Reading a nanobody interface on a bacterial GIY-YIG protein

The surface this nanobody covers on its target, a bacterial GIY-YIG domain-containing protein, spans helices, strands and the loops between them. A helical stretch rich in charged side chains and a pair of tryptophans face the first two binding loops, CDR1 and CDR2. The long CDR3 lies across strands bearing aromatic residues and reaches the target's C-terminal end.

Target sequence: MGKTYFVYILASRKYGALYIGVTNDLVGRVYTHREELVRGQTSRYHIHSLVYFEVFEDIDEAILREKRLKKWRRAWKIELIEQGNPEWTDLYPELAAHW

Starting nanobody: EVQLVESGGGVVQPGGSLRLSCAASGFTISLYDMYWYRQAAGIERELIASIGRDGDITYVKSVKGRFTISRDNSENTMYLQMNSLRAEDTGLYYCAKERLVTTVKELLSGPPKHYWGQGTLVTVSS

The predicted pose of the binder on its target:
Amino acid sequence: MGKTYFVYILASRKYGALYIGVTNDLVGRVYTHREELVRGQTSRYHIHSLVYFEVFEDIDEAILREKRLKKWRRAWKIELIEQGNPEWTDLYPELAAHW
Amino acid sequence: EVQLVESGGGVVQPGGSLRLSCAASGFTISLYDMYWYRQAAGIERELIASIGRDGDITYVKSVKGRFTISRDNSENTMYLQMNSLRAEDTGLYYCAKERLVTTVKELLSGPPKHYWGQGTLVTVSS
Repeated sequence: MGKTYFVYILASRKYGALYIGVTNDLVGRVYTHREELVRGQTSRYHIHSLVYFEVFEDIDEAILREKRLKKWRRAWKIELIEQGNPEWTDLYPELAAHW
Repeated sequence: EVQLVESGGGVVQPGGSLRLSCAASGFTISLYDMYWYRQAAGIERELIASIGRDGDITYVKSVKGRFTISRDNSENTMYLQMNSLRAEDTGLYYCAKERLVTTVKELLSGPPKHYWGQGTLVTVSS
């Protein structure tokens, strides 16, 4: 009986600008980024495509992972995305339709 | 296939030391964040130490200064050196690799879970 947490990566396009976040509501949080309802880096640079996520049951692990990923080299972040999503397909439509 | 095998547990007196090993196969340990957890009877597993791909190390307060996490990339093995052991350190110790659920289909098929080893028992008895 655990809550679910997500660490996610948004991209402006394949090999574009990246944004890393953590949330307990992936669909809702990505929706706000896509509609530019939250002012900040993602709205300023149109960073809307959900290209990667990881799932956690422990919030402390999720927060730790997000902090580490933010410090990673860009090449490592790209490697992570392409491990399961080599074309950088936007995962949000499928997620929103079924989650 | 990802496998994690813990070893090195045993019975030790308070103040004693043990060195746990976590042998990994099916992935390269240095490319992932890796974790040590412990579970005492009747309590949920608790994260006690971690080492990130970038070498960043964390400990919970109760073990900081007494436990040291490390890894040997040539042997694909993570270690936990436990010193100044206390009765409250008694429990089943697991190493863990977070399972990265990265597709919507995978997410929809069930709750996330770690790749866990079988655990190694540490008993600190007075």

Nothing here is measured in an experiment: both the structures and the effects on binding are computational predictions. Residues are numbered sequentially along each chain, not by an antibody scheme. Mutations are always in the binder, and each mutant is built from and compared with the best design so far, the incumbent.

The first mutant is D33N+L107G+H114R. In CDR1, D33 forms salt bridges with target R65 and R68. In CDR3, L107 rests against target F6, F53, V55 and W99, and H114 hydrogen-bonds to target E61. The predicted outcome for binding is a steep decline, with no reliable placement of the nanobody. Losing a charge pair and a hydrophobic side chain could both be costly, but the three mutations cannot be separated.

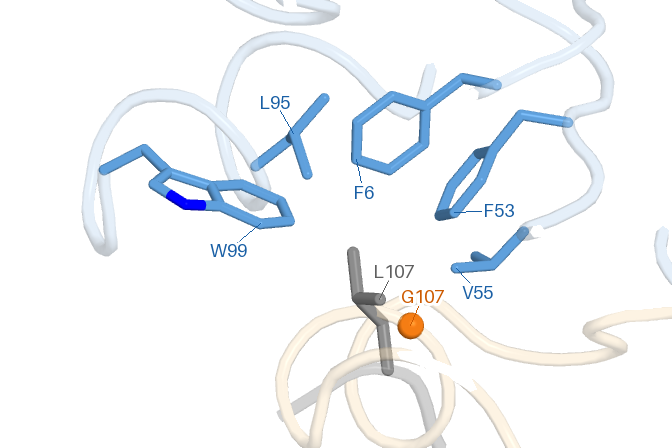
L107G beside target F6, F53, V55, L95 and W99, with the old side chain in gray, the new residue in orange and the target in blue. These views use one predicted model apiece and draw its polar contacts as dashes; the discussion ignores those that don't recur across predictions.

D33E+T58D lengthens the acid that pairs with target R65 and R68, and replaces a CDR2 threonine touching target L64. When this pair is modelled, the complex is destabilized. The pose is too uncertain to supply new contacts. Since glutamate keeps the charge, one possibility is that reach matters at binder position 33.

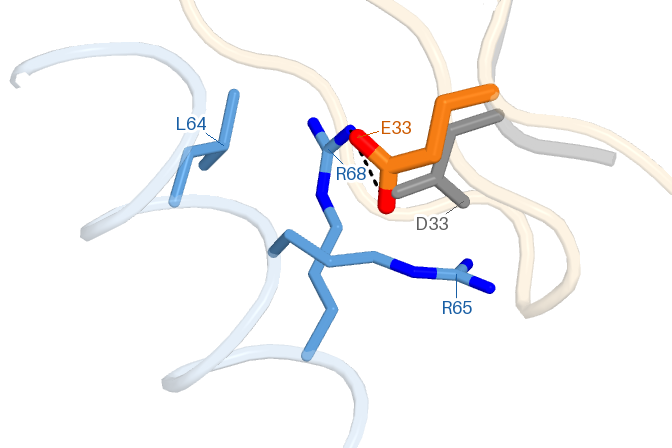
D33E with target L64, R65 and R68.

L107I changes the branching of the leucine that sits among target F6, F53, V55 and W99. This form is predicted to perform better than the starting design and becomes the incumbent. The isoleucine contacts only target F53 in this model, while binder L47 replaces binder Y35 against target E61. These contacts do not explain the gain.

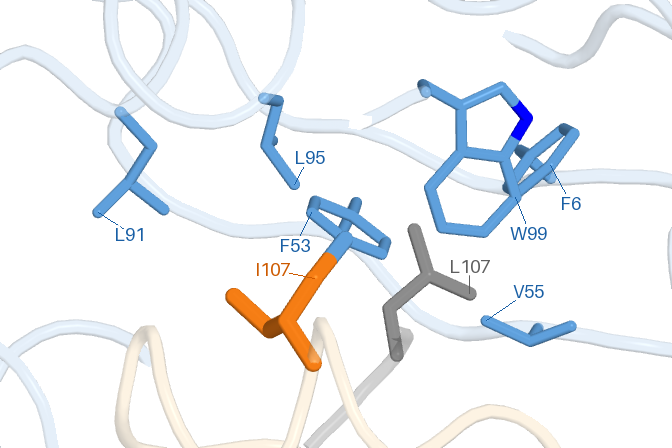
L107I among target F6, F53, V55, L91, L95 and W99.

E98Q+K113Y alters two CDR3 charges. In the incumbent, E98 forms a salt bridge with target R65 but also lies near the like charge of target E54, and K113 has no steady partner. The mutant behaves as an improved binder in the prediction, and both mutations are kept. Q98 hydrogen-bonds to target E54 and leans on target F56, while Y113 lies against target V55 and E57. Relief of repulsion and added aromatic packing are both plausible contributors.

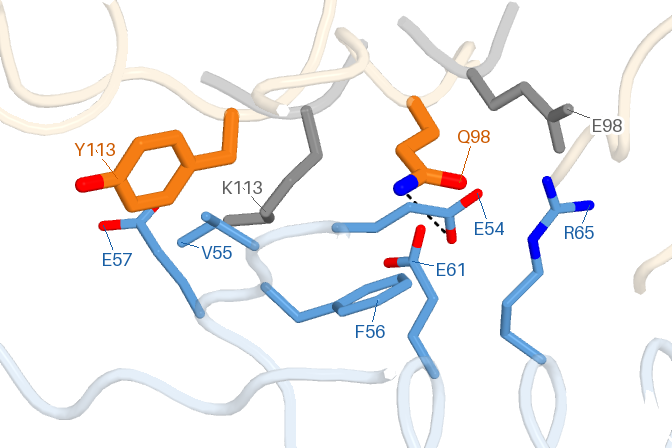
E98Q+K113Y with target E54, V55, F56, E57 and R65.

T102N+I107L replaces a CDR3 threonine touching target Y52, along with the isoleucine, which by now contacts target F53, V55 and W99. The binder's predicted hold tightens, making this the incumbent. N102 stays against target Y52, and the restored leucine adds target F6 to the contacts at its position. Leucine ranked below isoleucine earlier, so either N102 supplies the benefit or the preference at 107 depends on the surrounding loop.

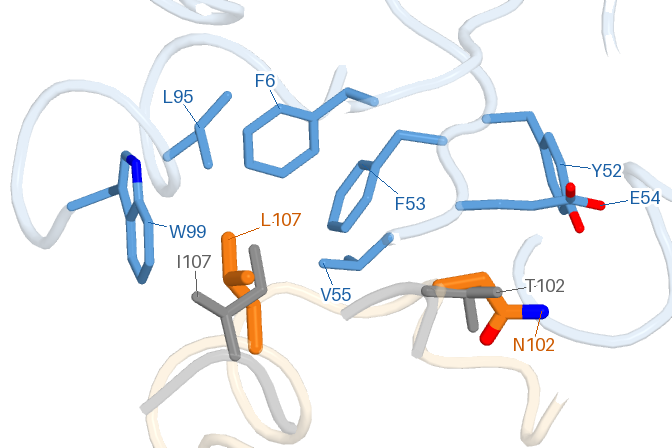
T102N+I107L with target F6, Y52, F53, V55 and W99.

G52A+D56S changes two CDR2 residues near target R68. G52 only grazes that arginine, whereas D56 engages it through packing, a salt bridge and a backbone hydrogen bond. The prediction flags a possible affinity loss, and the incumbent stays. A52 now presses against the arginine, but S56 hardly reaches it, and binder R53 slips off target W72 and W76. The missing salt bridge is a likely cause, though crowding by alanine may contribute.

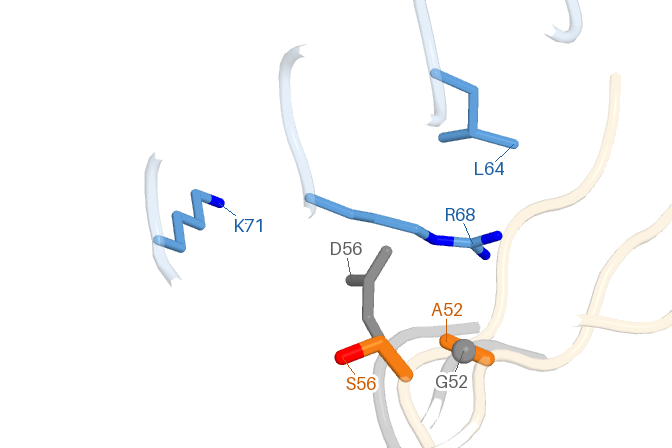
G52A+D56S with target L64, R68 and K71.

I57T+T58D is also in CDR2, where I57 brushes target R68 and T58 meets target L64. The computed outcome for binding is essentially no change, so neither mutation is kept. Both new residues make much the same contacts as the old. Because T58D appears tolerable here, D33E becomes the likelier culprit in their earlier pairing.

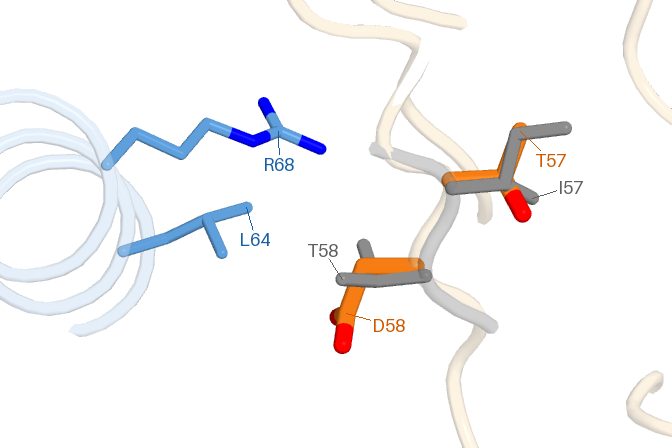
I57T+T58D with target L64 and R68.

T58D+Q98L again replaces the threonine on target L64, this time with the glutamine that hydrogen-bonds to target E54 and touches target F56. The modelled complex is about as stable as before, and the incumbent stands. Binder D58 still meets target L64, and L98 lies against both of the glutamine's partners. Packing may compensate for the lost hydrogen bond.

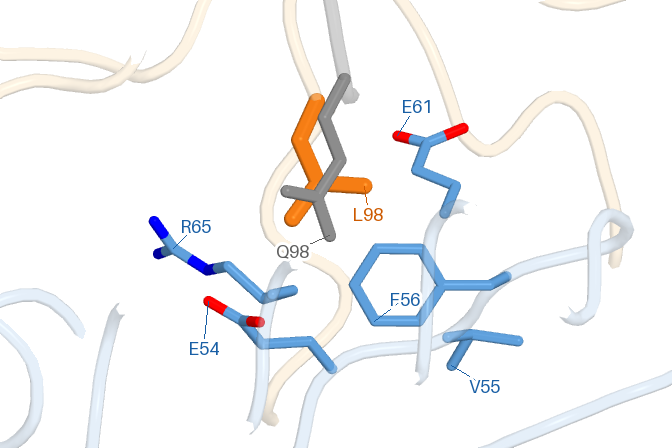
Q98L with target E54, V55, F56, E61 and R65.

I57Y+Y113H enlarges the residue skimming target R68 and exchanges the tyrosine that covers target V55 and E57. This form is predicted to perform far worse than the incumbent. Y57 makes no more contact than isoleucine did, H113 scarcely reaches target E57, and binder Q98 loses its hydrogen bond to target E54. Lost tyrosine packing at 113 seems the simplest explanation, although I57Y is not cleared.

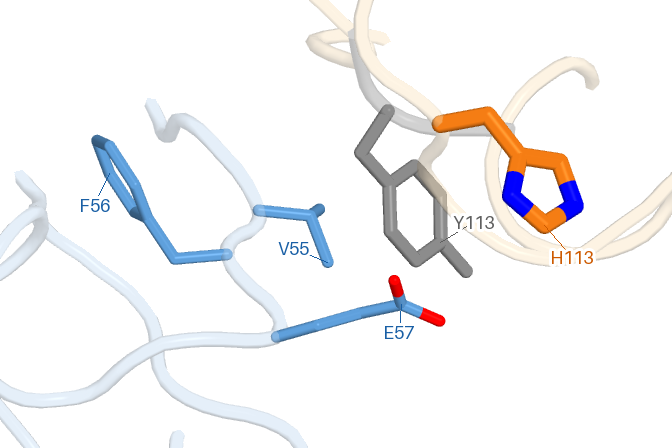
Y113H with target V55, F56 and E57.

D56E+V104D extends the acid paired with target R68 and replaces a CDR3 valine nestled against target F53, E94 and L95. In the model, it behaves as a severely compromised binder. E56 keeps the salt bridge and adds another with target K71. D104 hydrogen-bonds to target H98 but brings its negative charge close to target E94. Repulsion, together with the cost of putting a charge in a partly hydrophobic spot, probably outweighs the new polar contacts.

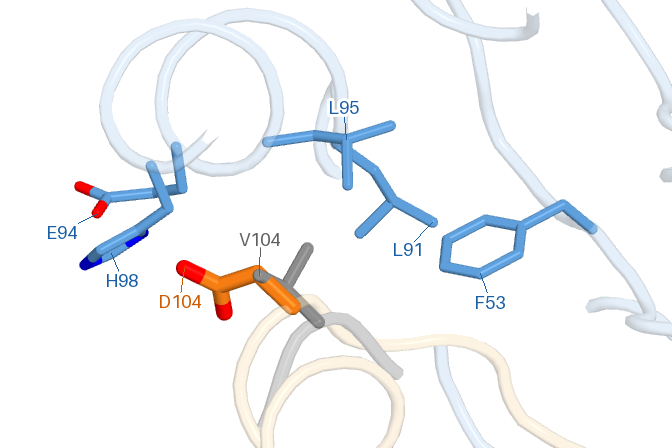
V104D with target F53, L91, E94, L95 and H98.

R53I+V104N changes that same valine and a CDR2 arginine, which lies on target W72 and W76 and pairs with target E79. The predicted hold loosens sharply, and no dependable pose emerges. Asparagine is uncharged, so if position 104 is responsible both times, losing a hydrophobic side chain matters beyond any repulsion. Isoleucine may also cover the tryptophans poorly.

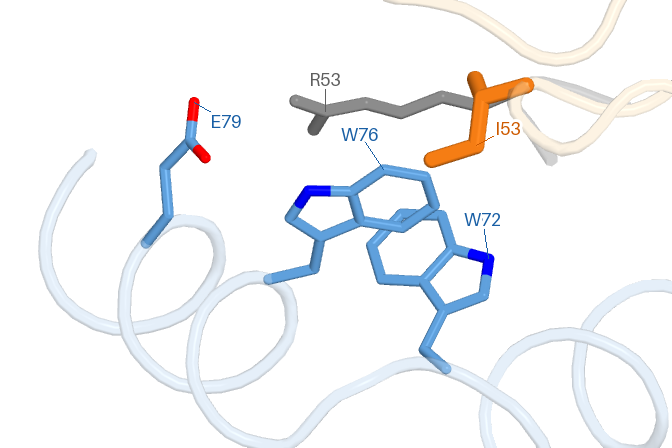
R53I laid onto the earlier design's pose, with target W72, W76 and E79.

V101Y+P111N replaces a CDR3 valine touching target V55 and a proline at the fringe of target E57. The calculation points to a possible loss of affinity. Y101 reaches target F53 as well as V55, but binder V104 loses that phenylalanine, binder Q98 loses its bond to target E54, and N111 finds no lasting partner. The larger ring may displace its neighbours, or removing proline may make the loop more flexible.

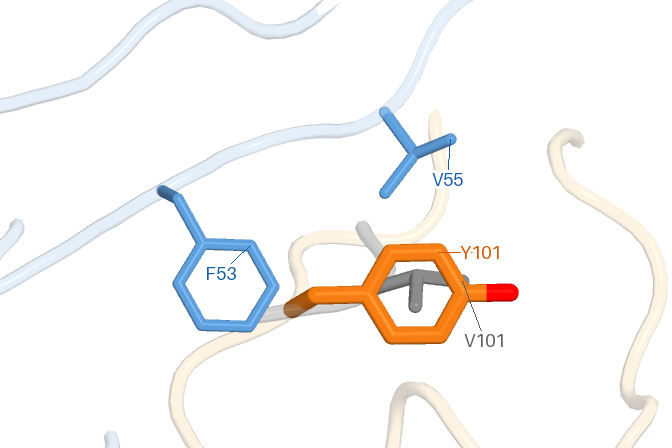
V101Y with target F53 and V55.

R53F+D54I+T58Y changes three CDR2 residues: the arginine on target W72, W76 and E79, an aspartate against target W76, and the threonine on target L64. The predicted outcome for binding is an improvement, and all three enter the incumbent. Binder F53 covers both tryptophans without the salt bridge, I54 meets target W76, and Y58 rests on target L64. Framework residue L47 also gains contact with target D60 and E61. Larger nonpolar surfaces plausibly suit the tryptophans and leucine, but no single mutation can take the credit.

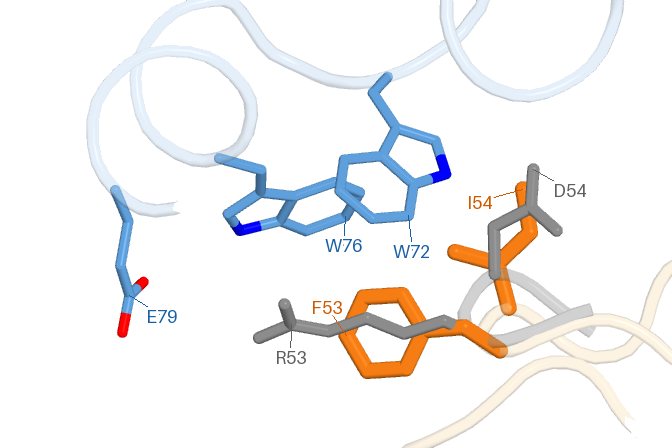
R53F+D54I with target W72, W76 and E79.

G52S+L107Y enlarges both the glycine beside target R68 and the leucine among target F6, F53, V55 and W99. Modelling gives a destabilized complex. S52 contacts the arginine and Y107 adds target L95, yet binder D33 and D56 no longer pack against target R68, and binder V104 leaves target F53. Either new side chain may be gaining contact at its neighbours' expense.

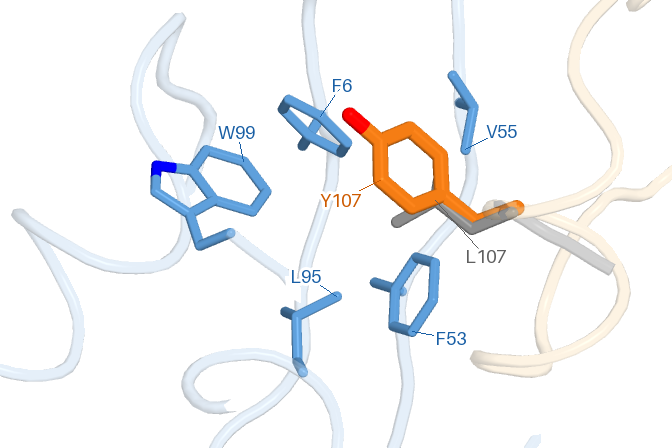
L107Y with target F6, F53, V55, L95 and W99.

F53R+I54D+Q98K reverts the two residues on the target's tryptophans and puts lysine in place of the glutamine at target E54 and F56. This form is predicted to perform on a par with the incumbent, which is retained. R53 and D54 recover their earlier contacts, while K98 touches target F56 and hydrogen-bonds to the backbone of target V55. Perhaps binder Y58 supplied much of the previous gain, or perhaps lysine offsets a cost of the reversions.

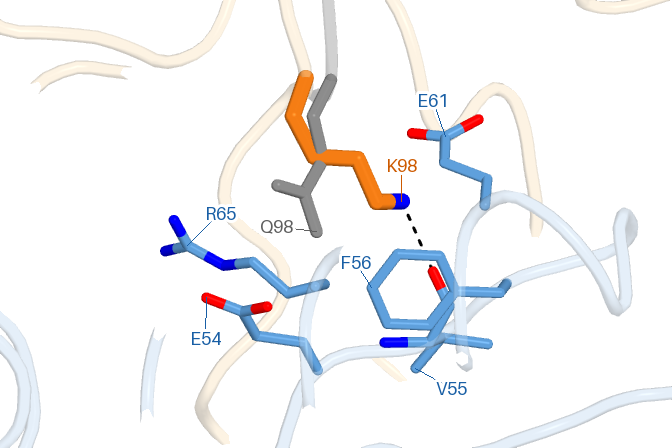
Q98K with target E54, V55, F56, E61 and R65.

D33Q, on its own, replaces the aspartate that bridges target R65 and R68 with a longer, neutral amide. The mutant is computed to be a compromised binder. Q33 makes only glancing contact with either arginine, and binder F53 loses target W76. This is the most direct evidence that the aspartate matters, most likely through its salt bridges.

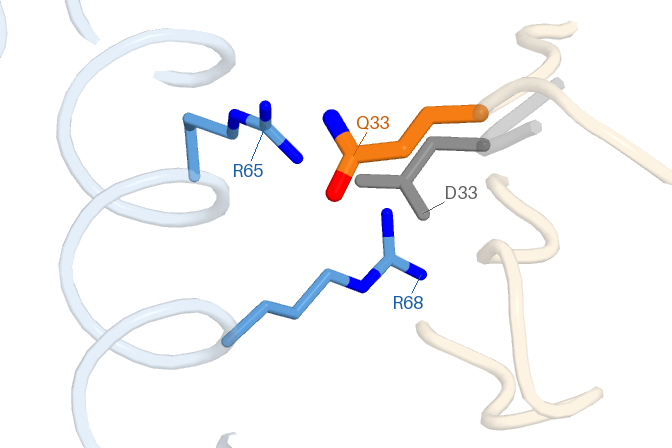
D33Q with target R65 and R68.

I54F puts an aromatic ring where isoleucine touches target W76. The binder's modelled hold loosens. F54 reaches both target W72 and W76, but neighbouring binder F53 loses contact with the latter. The adjacent rings appear to compete for the same surface.

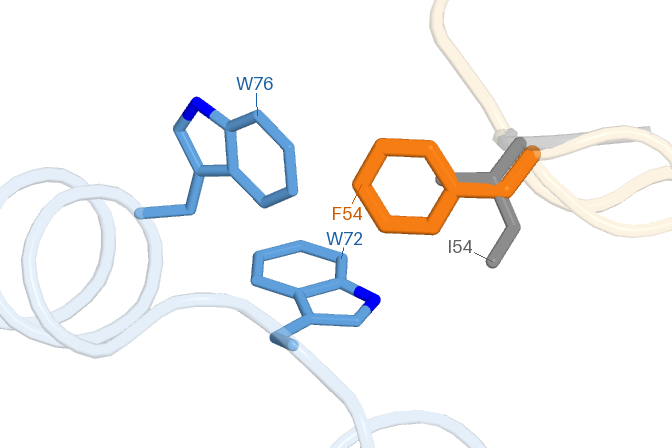
I54F with target W72 and W76.

E106L+Y113P replaces a CDR3 glutamate with no steady target contact and the tyrosine on target V55 and E57. The prediction flags a possible large loss of affinity, with no pose certain enough to read. Proline removes the aromatic ring and constrains the backbone, either of which could hurt, though E106L may share the blame.

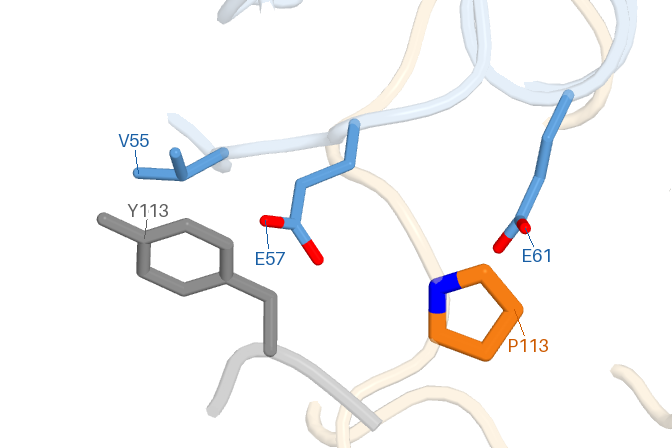
Y113P laid onto the earlier design's pose, with target V55, E57 and E61.

The best design overall is the incumbent established by R53F+D54I+T58Y. Relative to the start it carries R53F+D54I+T58Y+E98Q+T102N+K113Y, and it is predicted to bind far better, with a confidently modelled interface.

Final nanobody: EVQLVESGGGVVQPGGSLRLSCAASGFTISLYDMYWYRQAAGIERELIASIGFIGDIYYVKSVKGRFTISRDNSENTMYLQMNSLRAEDTGLYYCAKQRLVNTVKELLSGPPYHYWGQGTLVTVSS

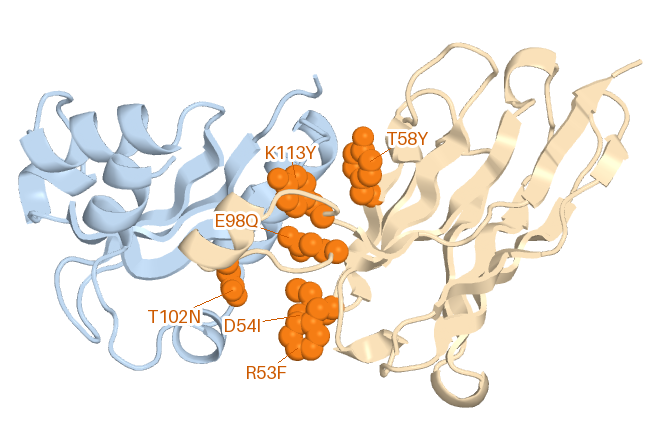
The whole final complex, with the target in pale blue, the binder in pale orange and the side chains that differ from the start as orange spheres.

On the target's charged helix, the predictions favor aspartates at binder positions 33 and 56, the first facing target R65 and both facing R68. Binder Y37 and H114 add hydrogen bonds to target E61. Nearby, the favored combination is binder F53 and I54 on the tryptophans with Y58 on target L64, although arginine and aspartate at 53 and 54 do about as well when accompanied by binder K98.

Along CDR3, the predictions favor a small hydrophobic residue at 104, leucine or isoleucine at 107, and tyrosine at 113 over target V55 and E57. The best design pairs its leucine with asparagine at 102. Position 98, beside target E54, seems best without a negative charge: glutamine serves, and leucine and lysine appear tolerated in the combinations tried.

The predictions argue against neutralizing or lengthening binder D33, and against placing phenylalanine at 54 beside another at 53. Mutants that make 104 polar, replace Y113, enlarge G52 or V101, or put glycine or tyrosine at 107 also rank lower, though each carries other mutations. Across this surface, the models tend to prefer side chains that match the local chemistry while leaving their neighbours room to pack.